Tuning a helical minibinder against a bacterial isoleucine patch enzyme

An arginine stood out at this site, a long, positively charged side chain on a loop beside a run of small and branched hydrophobic residues. It belongs to the target, a bacterial carbonic anhydrase/acetyltransferase of the isoleucine patch superfamily. All the structures here were predicted, and every verdict on binding was computed from them rather than measured.

The target sequence: MGHISKNVTLDNPAYIHESAWLYGKVTIGPGASVWPNVVTRAETYEIRIGARTNIQDFVMIHVGAASPTIVGEDCSITHHATLHGCTIGDRCLIGINATIMDGAKIGNNCIVAGHTIVTEGSEFPDNTIIAGVPGKAVATRDCGDANLVNAKFYSAMAASYAEGEDRLSKEKVDEVLSSIGS

The starting binder, 92 residues long: ESKLEKEVKELEKKIDKLAKVKGAFVQMAYLMMLNMLNRIIIMVPMDDPDAEKKVKQLEKMLKALQNYDPDADDAEEQEEEFNKLAEEFFNN

This is the structural model for those sequences.
Amino acid sequence: MGHISKNVTLDNPAYIHESAWLYGKVTIGPGASVWPNVVTRAETYEIRIGARTNIQDFVMIHVGAASPTIVGEDCSITHHATLHGCTIGDRCLIGINATIMDGAKIGNNCIVAGHTIVTEGSEFPDNTIIAGVPGKAVATRDCGDANLVNAKFYSAMAASYAEGEDRLSKEKVDEVLSSIGS
Amino acid sequence: ESKLEKEVKELEKKIDKLAKVKGAFVQMAYLMMLNMLNRIIIMVPMDDPDAEKKVKQLEKMLKALQNYDPDADDAEEQEEEFNKLAEEFFNN
């Protein structure tokens, strides 16, 4: 089973799965969600997760040798990603099984493609699509609206899980879709 | 800048304009095409051999949506045509 250590600060998250392991100085922001088998360890520096950000299944988050791990608002940190001492802005999507290393800085409205390795100290400005090993900017594009949609669907799923449901109702899907055009 | 890169930039501009178009089907289609566009934007600079095919598939989907009229008698048939194109993109 999971664990939430005494040093973790829960600032009204939407959902934290019981199998998650949260150790050290970790702050989970309002409306954020933490999915099955997530592991966080912040022994020497902090981990901060912004509002409404989802940390998906099997994500591992550790602090760097000399850096905290900071994730902004409305992000999706997707299945099996590894965050290790990096800073990520708002409305980003970190693709499945991507790795982001110590000191890397990713701006707002970015996508890191699945299976990308963003190497130590890499810096990418706002509105960047990053791909490859090592990760490179492959396009300049404001991905914020698309990424926010994904985050909103995860907020709807988090609400379902918090109610004891593991299916997303048509009503919740429709609510998300209606909120995008406005 | 290659011909394919120019086509992708044109698609990007046209798809981005759909963000403010009202209607449940158009917004669902818009979301699907954003996902497809982001995949293509990665494929092209990586020299993915399927990139040109995916660009053409997305162009067909956009053209179908540009002709879509939710108030037409055949609106459901138009939606089904779009969904078949989307299925081809993900399955081919």
């Amino acid at each position: 089973m999971g664990h939430i250590s005494k040093n973790v600060t829960l600032d009204n998250p939407a959902y934290i799965h019981e199998s998650a392991w949260l150790y050290g100085k970790v702050t989970i922001g309002p409306g954020a969600s933490v999915w099955p088998n997530v592991v966080t360890r912040a022994e020497t520096y902090e981990i901060r997760i912004g509002a409404r950000t989802n940390i998906q299944d099997f994500v591992m988050i550790h602090v760097g040798a000399a850096s905290p791990t900071i994730v902004g608002e409305d992000c999706s940190i997707t299945h099996h990603a590894t965050l290790h001492g990096c800073t990520i802005g708002d409305r980003c999507l970190i693709g499945i099984n991507a790795t982001i290393m110590d000191g890397a800085k990713i701006g707002n409205n970015c996508i890191v493609a699945g299976h990308t390795i963003v190497t130590e100290g890499s810096e990418f400005p706002d509105n960047t699509i990053i791909a490859g090993v090592p990760g490179k900017a492959v396009a300049t594009r404001d991905c914020g609206d698309a990424n926010l949609v994904n985050a909103k669907f995860y907020s709807a799923m988090a609400a379902s899980y918090a109610e004891g449901e593991d299916r997303l109702s048509k009503e919740k899907v429709d609510e998300v879709l209606s909120s995008i055009g406005s | 800048e290659s011909k394919l890169e120019k086509e992708v930039k044109e698609l990007e501009k046209k798809i981005d304009k759909l963000a403010k178009v009202k209607g449940a089907f158009v917004q669902m289609a818009y979301l699907m095409m954003l996902n497809m566009l982001n995949r293509i934007i990665i494929m092209v600079p990586m020299d993915d051999p399927d990139a040109e095919k995916k660009v053409k598939q997305l162009e067909k989907m956009l053209k179908a949506l540009q002709n879509y009229d939710p108030d037409a008698d055949d609106a459901e048939e138009q939606e089904e045509e779009f969904n078949k194109l989307a299925e081809e993109f993900f399955n081919n």

In the starting model, binder helix 1 offered E12 and D16 as salt-bridge partners to that arginine, R141. Helix 2 supplied the rest. Its N38 hydrogen-bonded to R141 and rested against target I111, while I41 lay on I129, I42 on A113 and I129, and P45 on V138. Further back along the helix, L31 met target V149 and I180. At each step a script made mutations in the best design so far, the parent, and the variant was compared with it.

Swapping in E12->Q/I41->F was predicted to leave a far weaker binder. The variant could not be placed reliably on the target. Glutamine kept the length of E12 but gave up the charge that paired with R141, and phenylalanine put a rigid ring where isoleucine had fitted against target I129. Either could have been responsible.

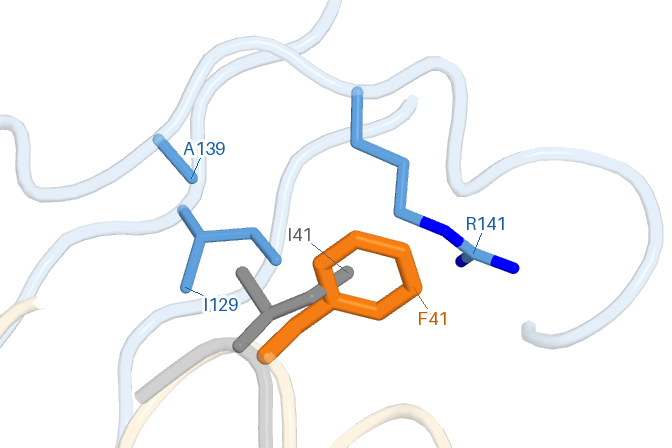
I41->F near target I129, A139 and R141, with the old side chain in gray, the new one in orange and target residues in blue. These views use one predicted model apiece and draw its polar contacts as dashes; the text goes by what most predictions agree on, which may be fewer bonds.

Basically, E12->M/K22->G pushed predicted binding downward. Again no trustworthy complex emerged. Methionine could lie along the stem of R141 but could not form a salt bridge. K22, in a binder loop, had no lasting contact with the target, so the lost charge at 12 was the more obvious suspect, though glycine may also have loosened the loop.

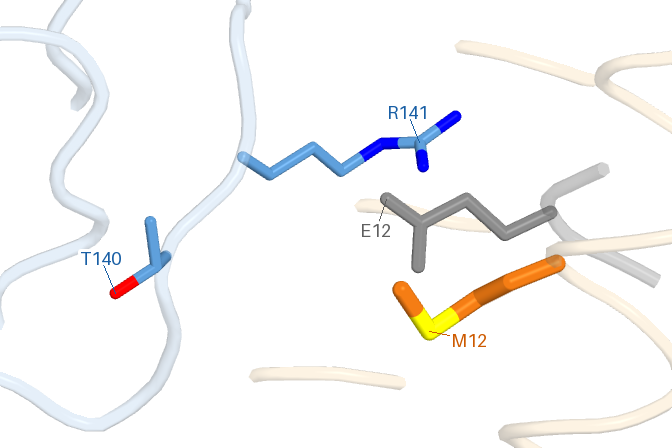
E12->M beside target T140 and R141.

With E12->S/L34->Y, the binder was expected to bind less avidly. Its position on the target became uncertain. Serine was short and neutral where glutamate had reached R141, and tyrosine added bulk where L34 had only grazed target R141 and A146.

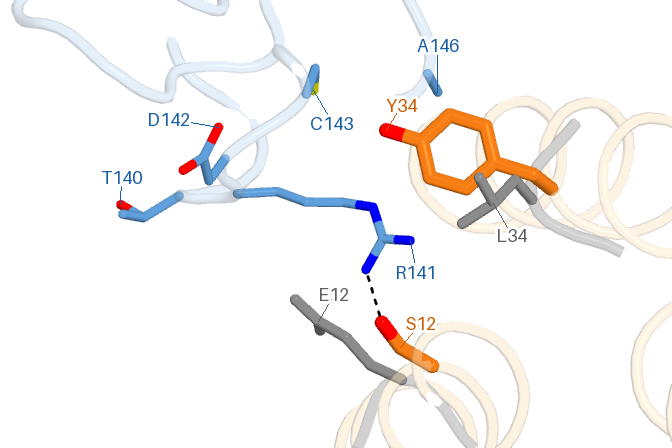
L34->Y and E12->S around target R141, C143 and A146.

Swapping in Y30->R/L34->M gave a much weaker binder in the prediction. There was no dependable pose, although Y30 had made no persistent contact and L34 only a marginal one, so the old contacts did not explain the size of the loss. An extra positive charge in the neighbourhood of R141 was one possibility.

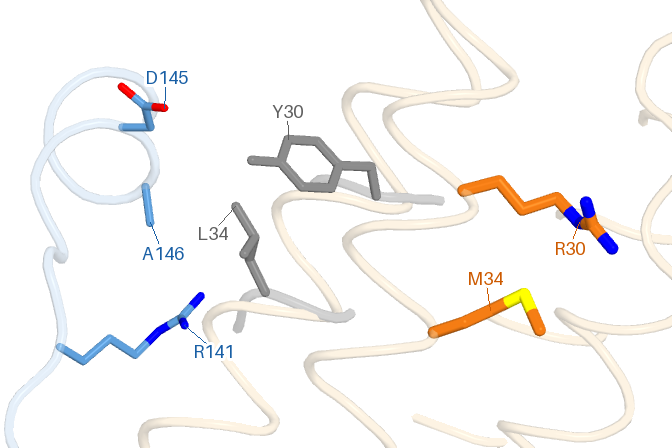
L34->M and Y30->R, laid onto the earlier design's pose, with target R141, D145 and A146.

E12->R/N38->D drove computed binding sharply down. The model settled on no convincing arrangement. Arginine at 12 set like charge against R141 in place of a salt bridge. Aspartate at 38 might have suited R141, but it also put a charge against the hydrophobic target I111, where a neutral amide had been.

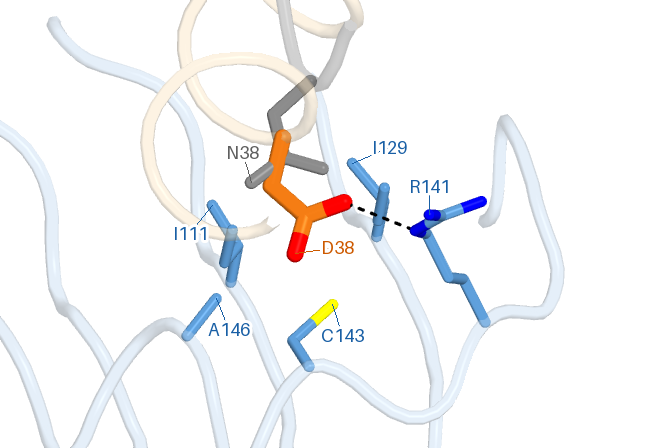
N38->D among target I111, I129 and R141.

With N38->W/P45->M, the binder was predicted to hold the target far less avidly. The docking became unreliable. Tryptophan was probably too large for the space between target I111 and R141, and could not accept a hydrogen bond as asparagine could. Methionine meanwhile replaced the compact proline ring on target V138 with a long, flexible chain.

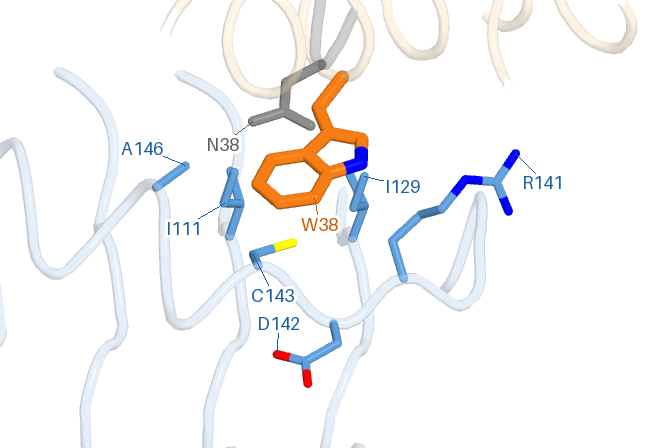
N38->W near target I111, I129 and R141.

Swapping in A19->L/P45->L left a binder modelled as much weaker. It too lacked a credible pose. A19 had no regular contact with the target, although a leucine there could have disturbed the binder's own packing. Proline had now been replaced in two unsuccessful variants, suggesting that its fit on V138, or its effect on the shape of helix 2, mattered more than added hydrophobic bulk.

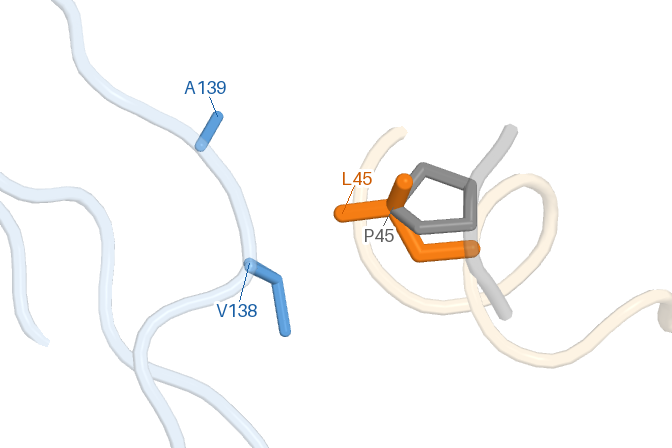
P45->L beside target V138 and A139.

D16->A/N38->Y moved predicted binding downward. No well-defined complex was found. Both mutations removed polar partners of R141, the salt bridge from 16 and the amide hydrogen bond from 38, and tyrosine may have crowded target I111. The starting design remained the parent.

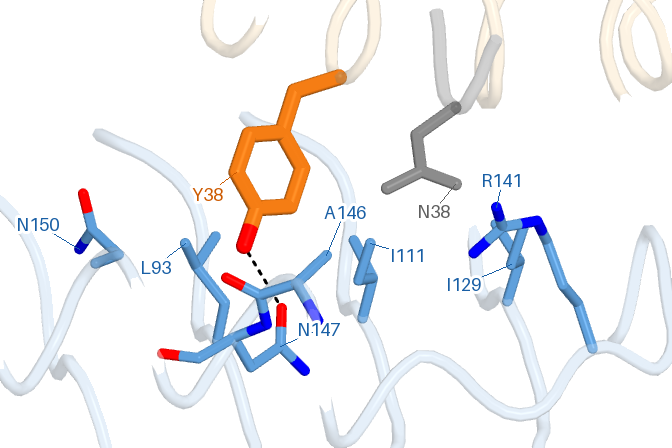
N38->Y with target I111, I129, R141 and N150 around it.

With N35->M/D47->G, the binder was expected to bind more avidly. N35 had made no sustained contact, whereas methionine reached A146 and V149 on a target helix. A flexible, nonpolar side chain suited those small hydrophobic residues and plausibly explained the gain. Position 47, in a binder loop, stayed clear of the interface, though an indirect contribution from glycine could not be excluded. This variant became the parent.

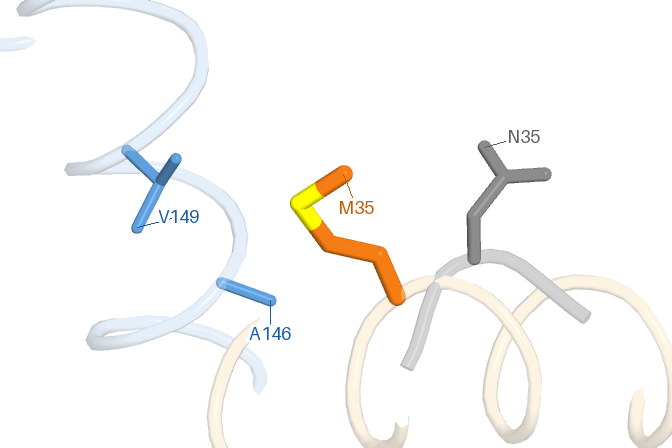
N35->M against target A146 and V149.

Swapping in I41->Y/M46->F was predicted to make a far weaker binder. The complex was no longer modelled with any certainty. M46 had only brushed target A131 and G132, and a ring may have been awkward on so flat a surface. Tyrosine at 41 echoed the earlier phenylalanine, hinting that there was little room for an aromatic over target I129.

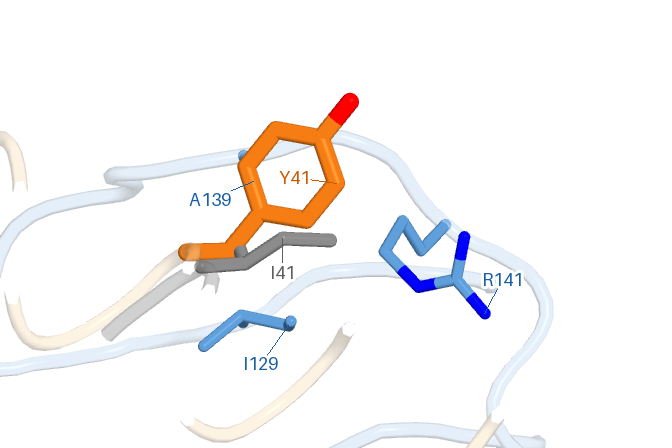
I41->Y near target I129, A139 and R141.

Q27->K/I41->L pushed computed binding upward. Leucine kept the contact with target I129 and extended it to A139 and R141, perhaps because moving the branch one carbon outward gave a better fit without adding volume. Q27 had skimmed target I180 and G181, and lysine now lay against G181. The unchanged binder M28 also settled onto target L177. The gain could not be assigned to either mutation alone, and both were carried forward.

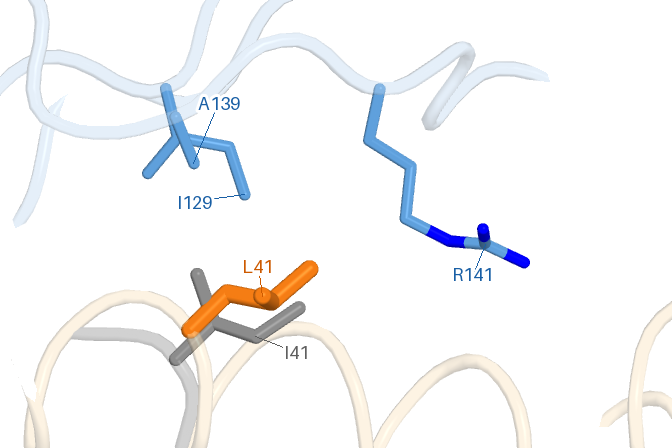
I41->L with target I129, A139 and R141.

With E12->D/M28->F, the binder was modelled as binding far less avidly. Aspartate still formed a salt bridge with R141 but no longer lay against its side chain as the longer glutamate had. Phenylalanine kept the contact with target L177. Elsewhere, binder D16 lost its bridge to R141 and M35 came away from target V149, as though the binder had shifted to accommodate the shorter acid or the bulkier ring.

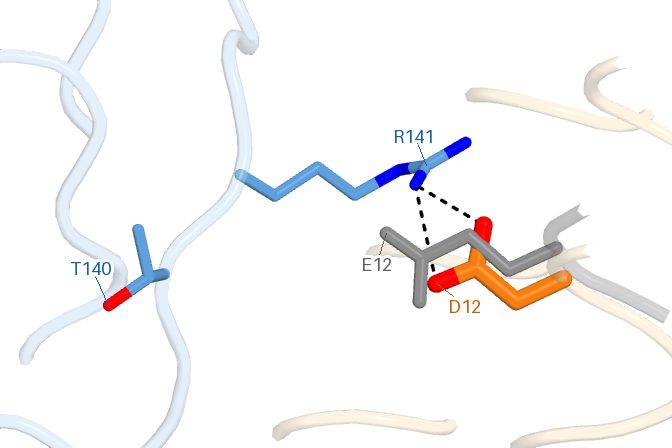
E12->D beside target T140 and R141.

Swapping in L31->K/L37->V left a much weaker predicted binder. It found no reliable position on the target. Lysine brought a charge to the place where leucine had covered the hydrophobic V149 and I180. Valine, shorter and less comfortable in a helix, replaced a leucine that in this parent leaned on R141. Both could have been costly.

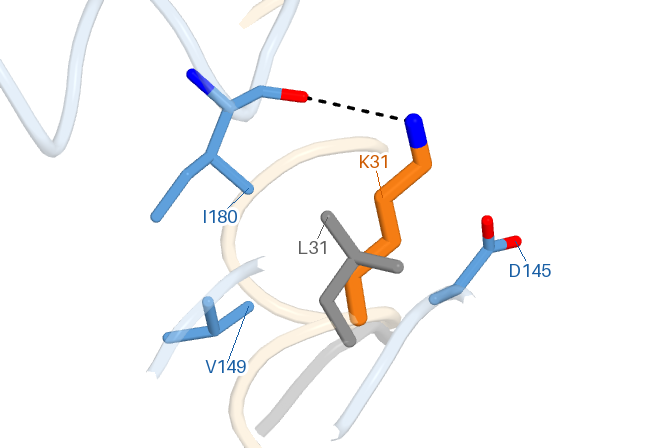
L31->K near target D145, V149 and I180.

Basically, A24->L/L31->Y raised predicted binding. A24 had hardly reached target G181, whereas leucine lay across D174, L177 and S178 on a target helix. Tyrosine at 31 kept V149, left I180 and picked up A146 and F153, giving the target's aromatic ring an aromatic neighbour. Binder L34 now sat on A146, while M35 lost its contacts with A146 and V149. The broader coverage of the two target helices apparently outweighed that loss, and this variant became the parent.

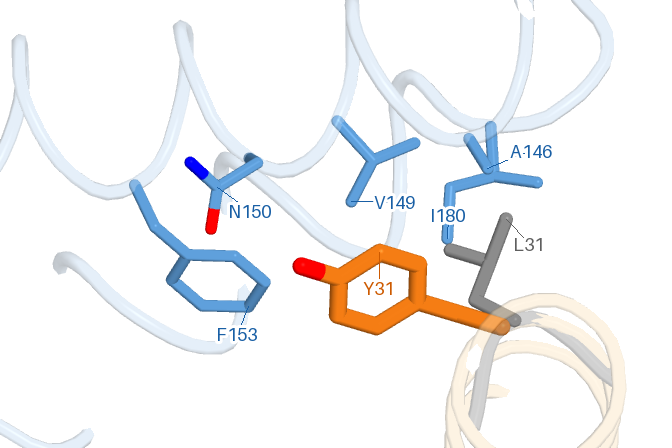
L31->Y, with the old binder laid onto the new pose, among target A146, V149, F153 and I180.

With D16->G/Y31->F, the binder was expected to bind much less avidly. Glycine abolished the salt bridge from 16 to R141 and may have destabilised helix 1. Phenylalanine still met target V149 and F153 but no longer A146. The lost bridge seemed the likelier cause, since the alanine variant at 16 had also fared poorly, but the tyrosine hydroxyl was never tested by itself.

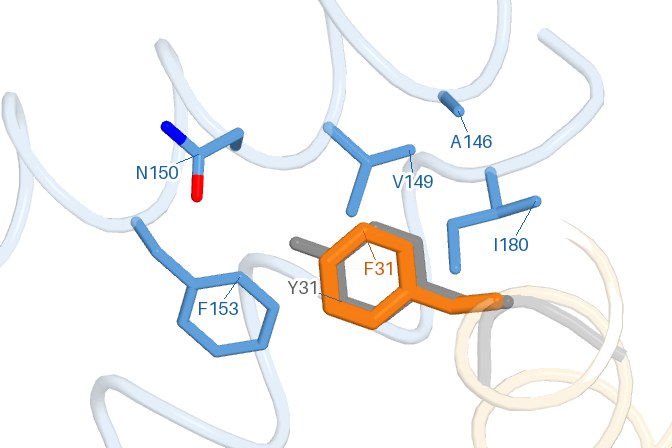
Y31->F with target A146, V149, N150 and F153.

Swapping E12->D/M28->F into this newer parent again gave a far weaker binder in the prediction. D12 kept the salt bridge to R141 without lying along it, and F28 stayed on target L177. This time no other contacts were lost, so the earlier loss of the D16 bridge could not be the whole explanation. The shorter reach of aspartate was common to both variants, but so was the ring at 28.

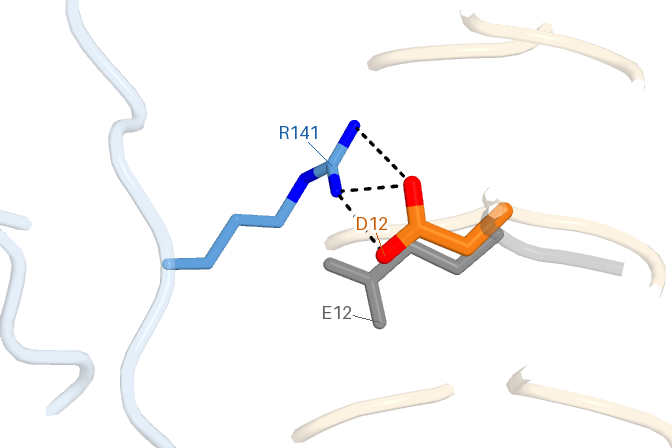
E12->D beside target R141.

The best design overall was the one obtained with A24->L/L31->Y, which also carried N35->M/D47->G and Q27->K/I41->L. It was predicted to bind far better than the start, with a confidently modelled interface. In that model K27 hydrogen-bonded to the backbone of target S178 and I180, M46 rested on A131, and L41 lay on I129 and R141.

The final sequence: ESKLEKEVKELEKKIDKLAKVKGLFVKMAYYMMLMMLNRILIMVPMGDPDAEKKVKQLEKMLKALQNYDPDADDAEEQEEEFNKLAEEFFNN

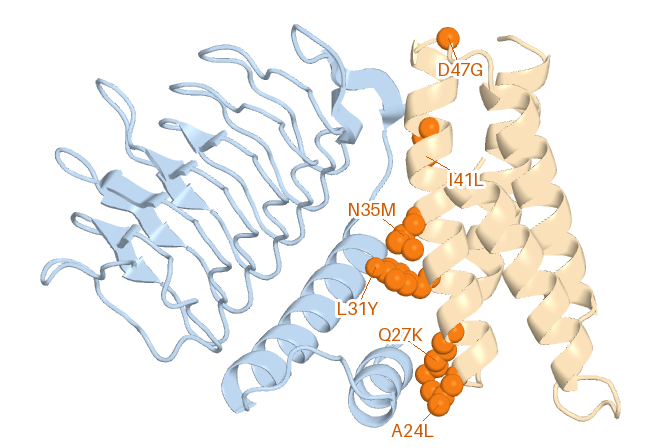
The whole final complex, with the target in pale blue, the binder in pale orange and the side chains that differ from the start as orange spheres.

The predictions favored a binder that surrounded target R141, with glutamate at 12 and aspartate at 16 for its charge, a small neutral amide at 38, and leucines at 37 and 41 against its side chain. Over the target strands they favored moderate nonpolar residues: L41 and I42 on I129, I42 also on A113, P45 on V138 and M46 on A131. The room for improvement lay largely on the target helices, where the preferred design set Y31 against A146, V149 and F153, L34 on A146, and L24 and M28 on L177, with K27 reaching the nearby backbone.

They disfavored variants that removed, reversed or shortened the acids facing R141, put aromatics at 38 or 41, replaced P45, or placed lysine at 31. Because every mutation came paired with another, these preferences are inferences, best supported where different substitutions at one position pointed the same way.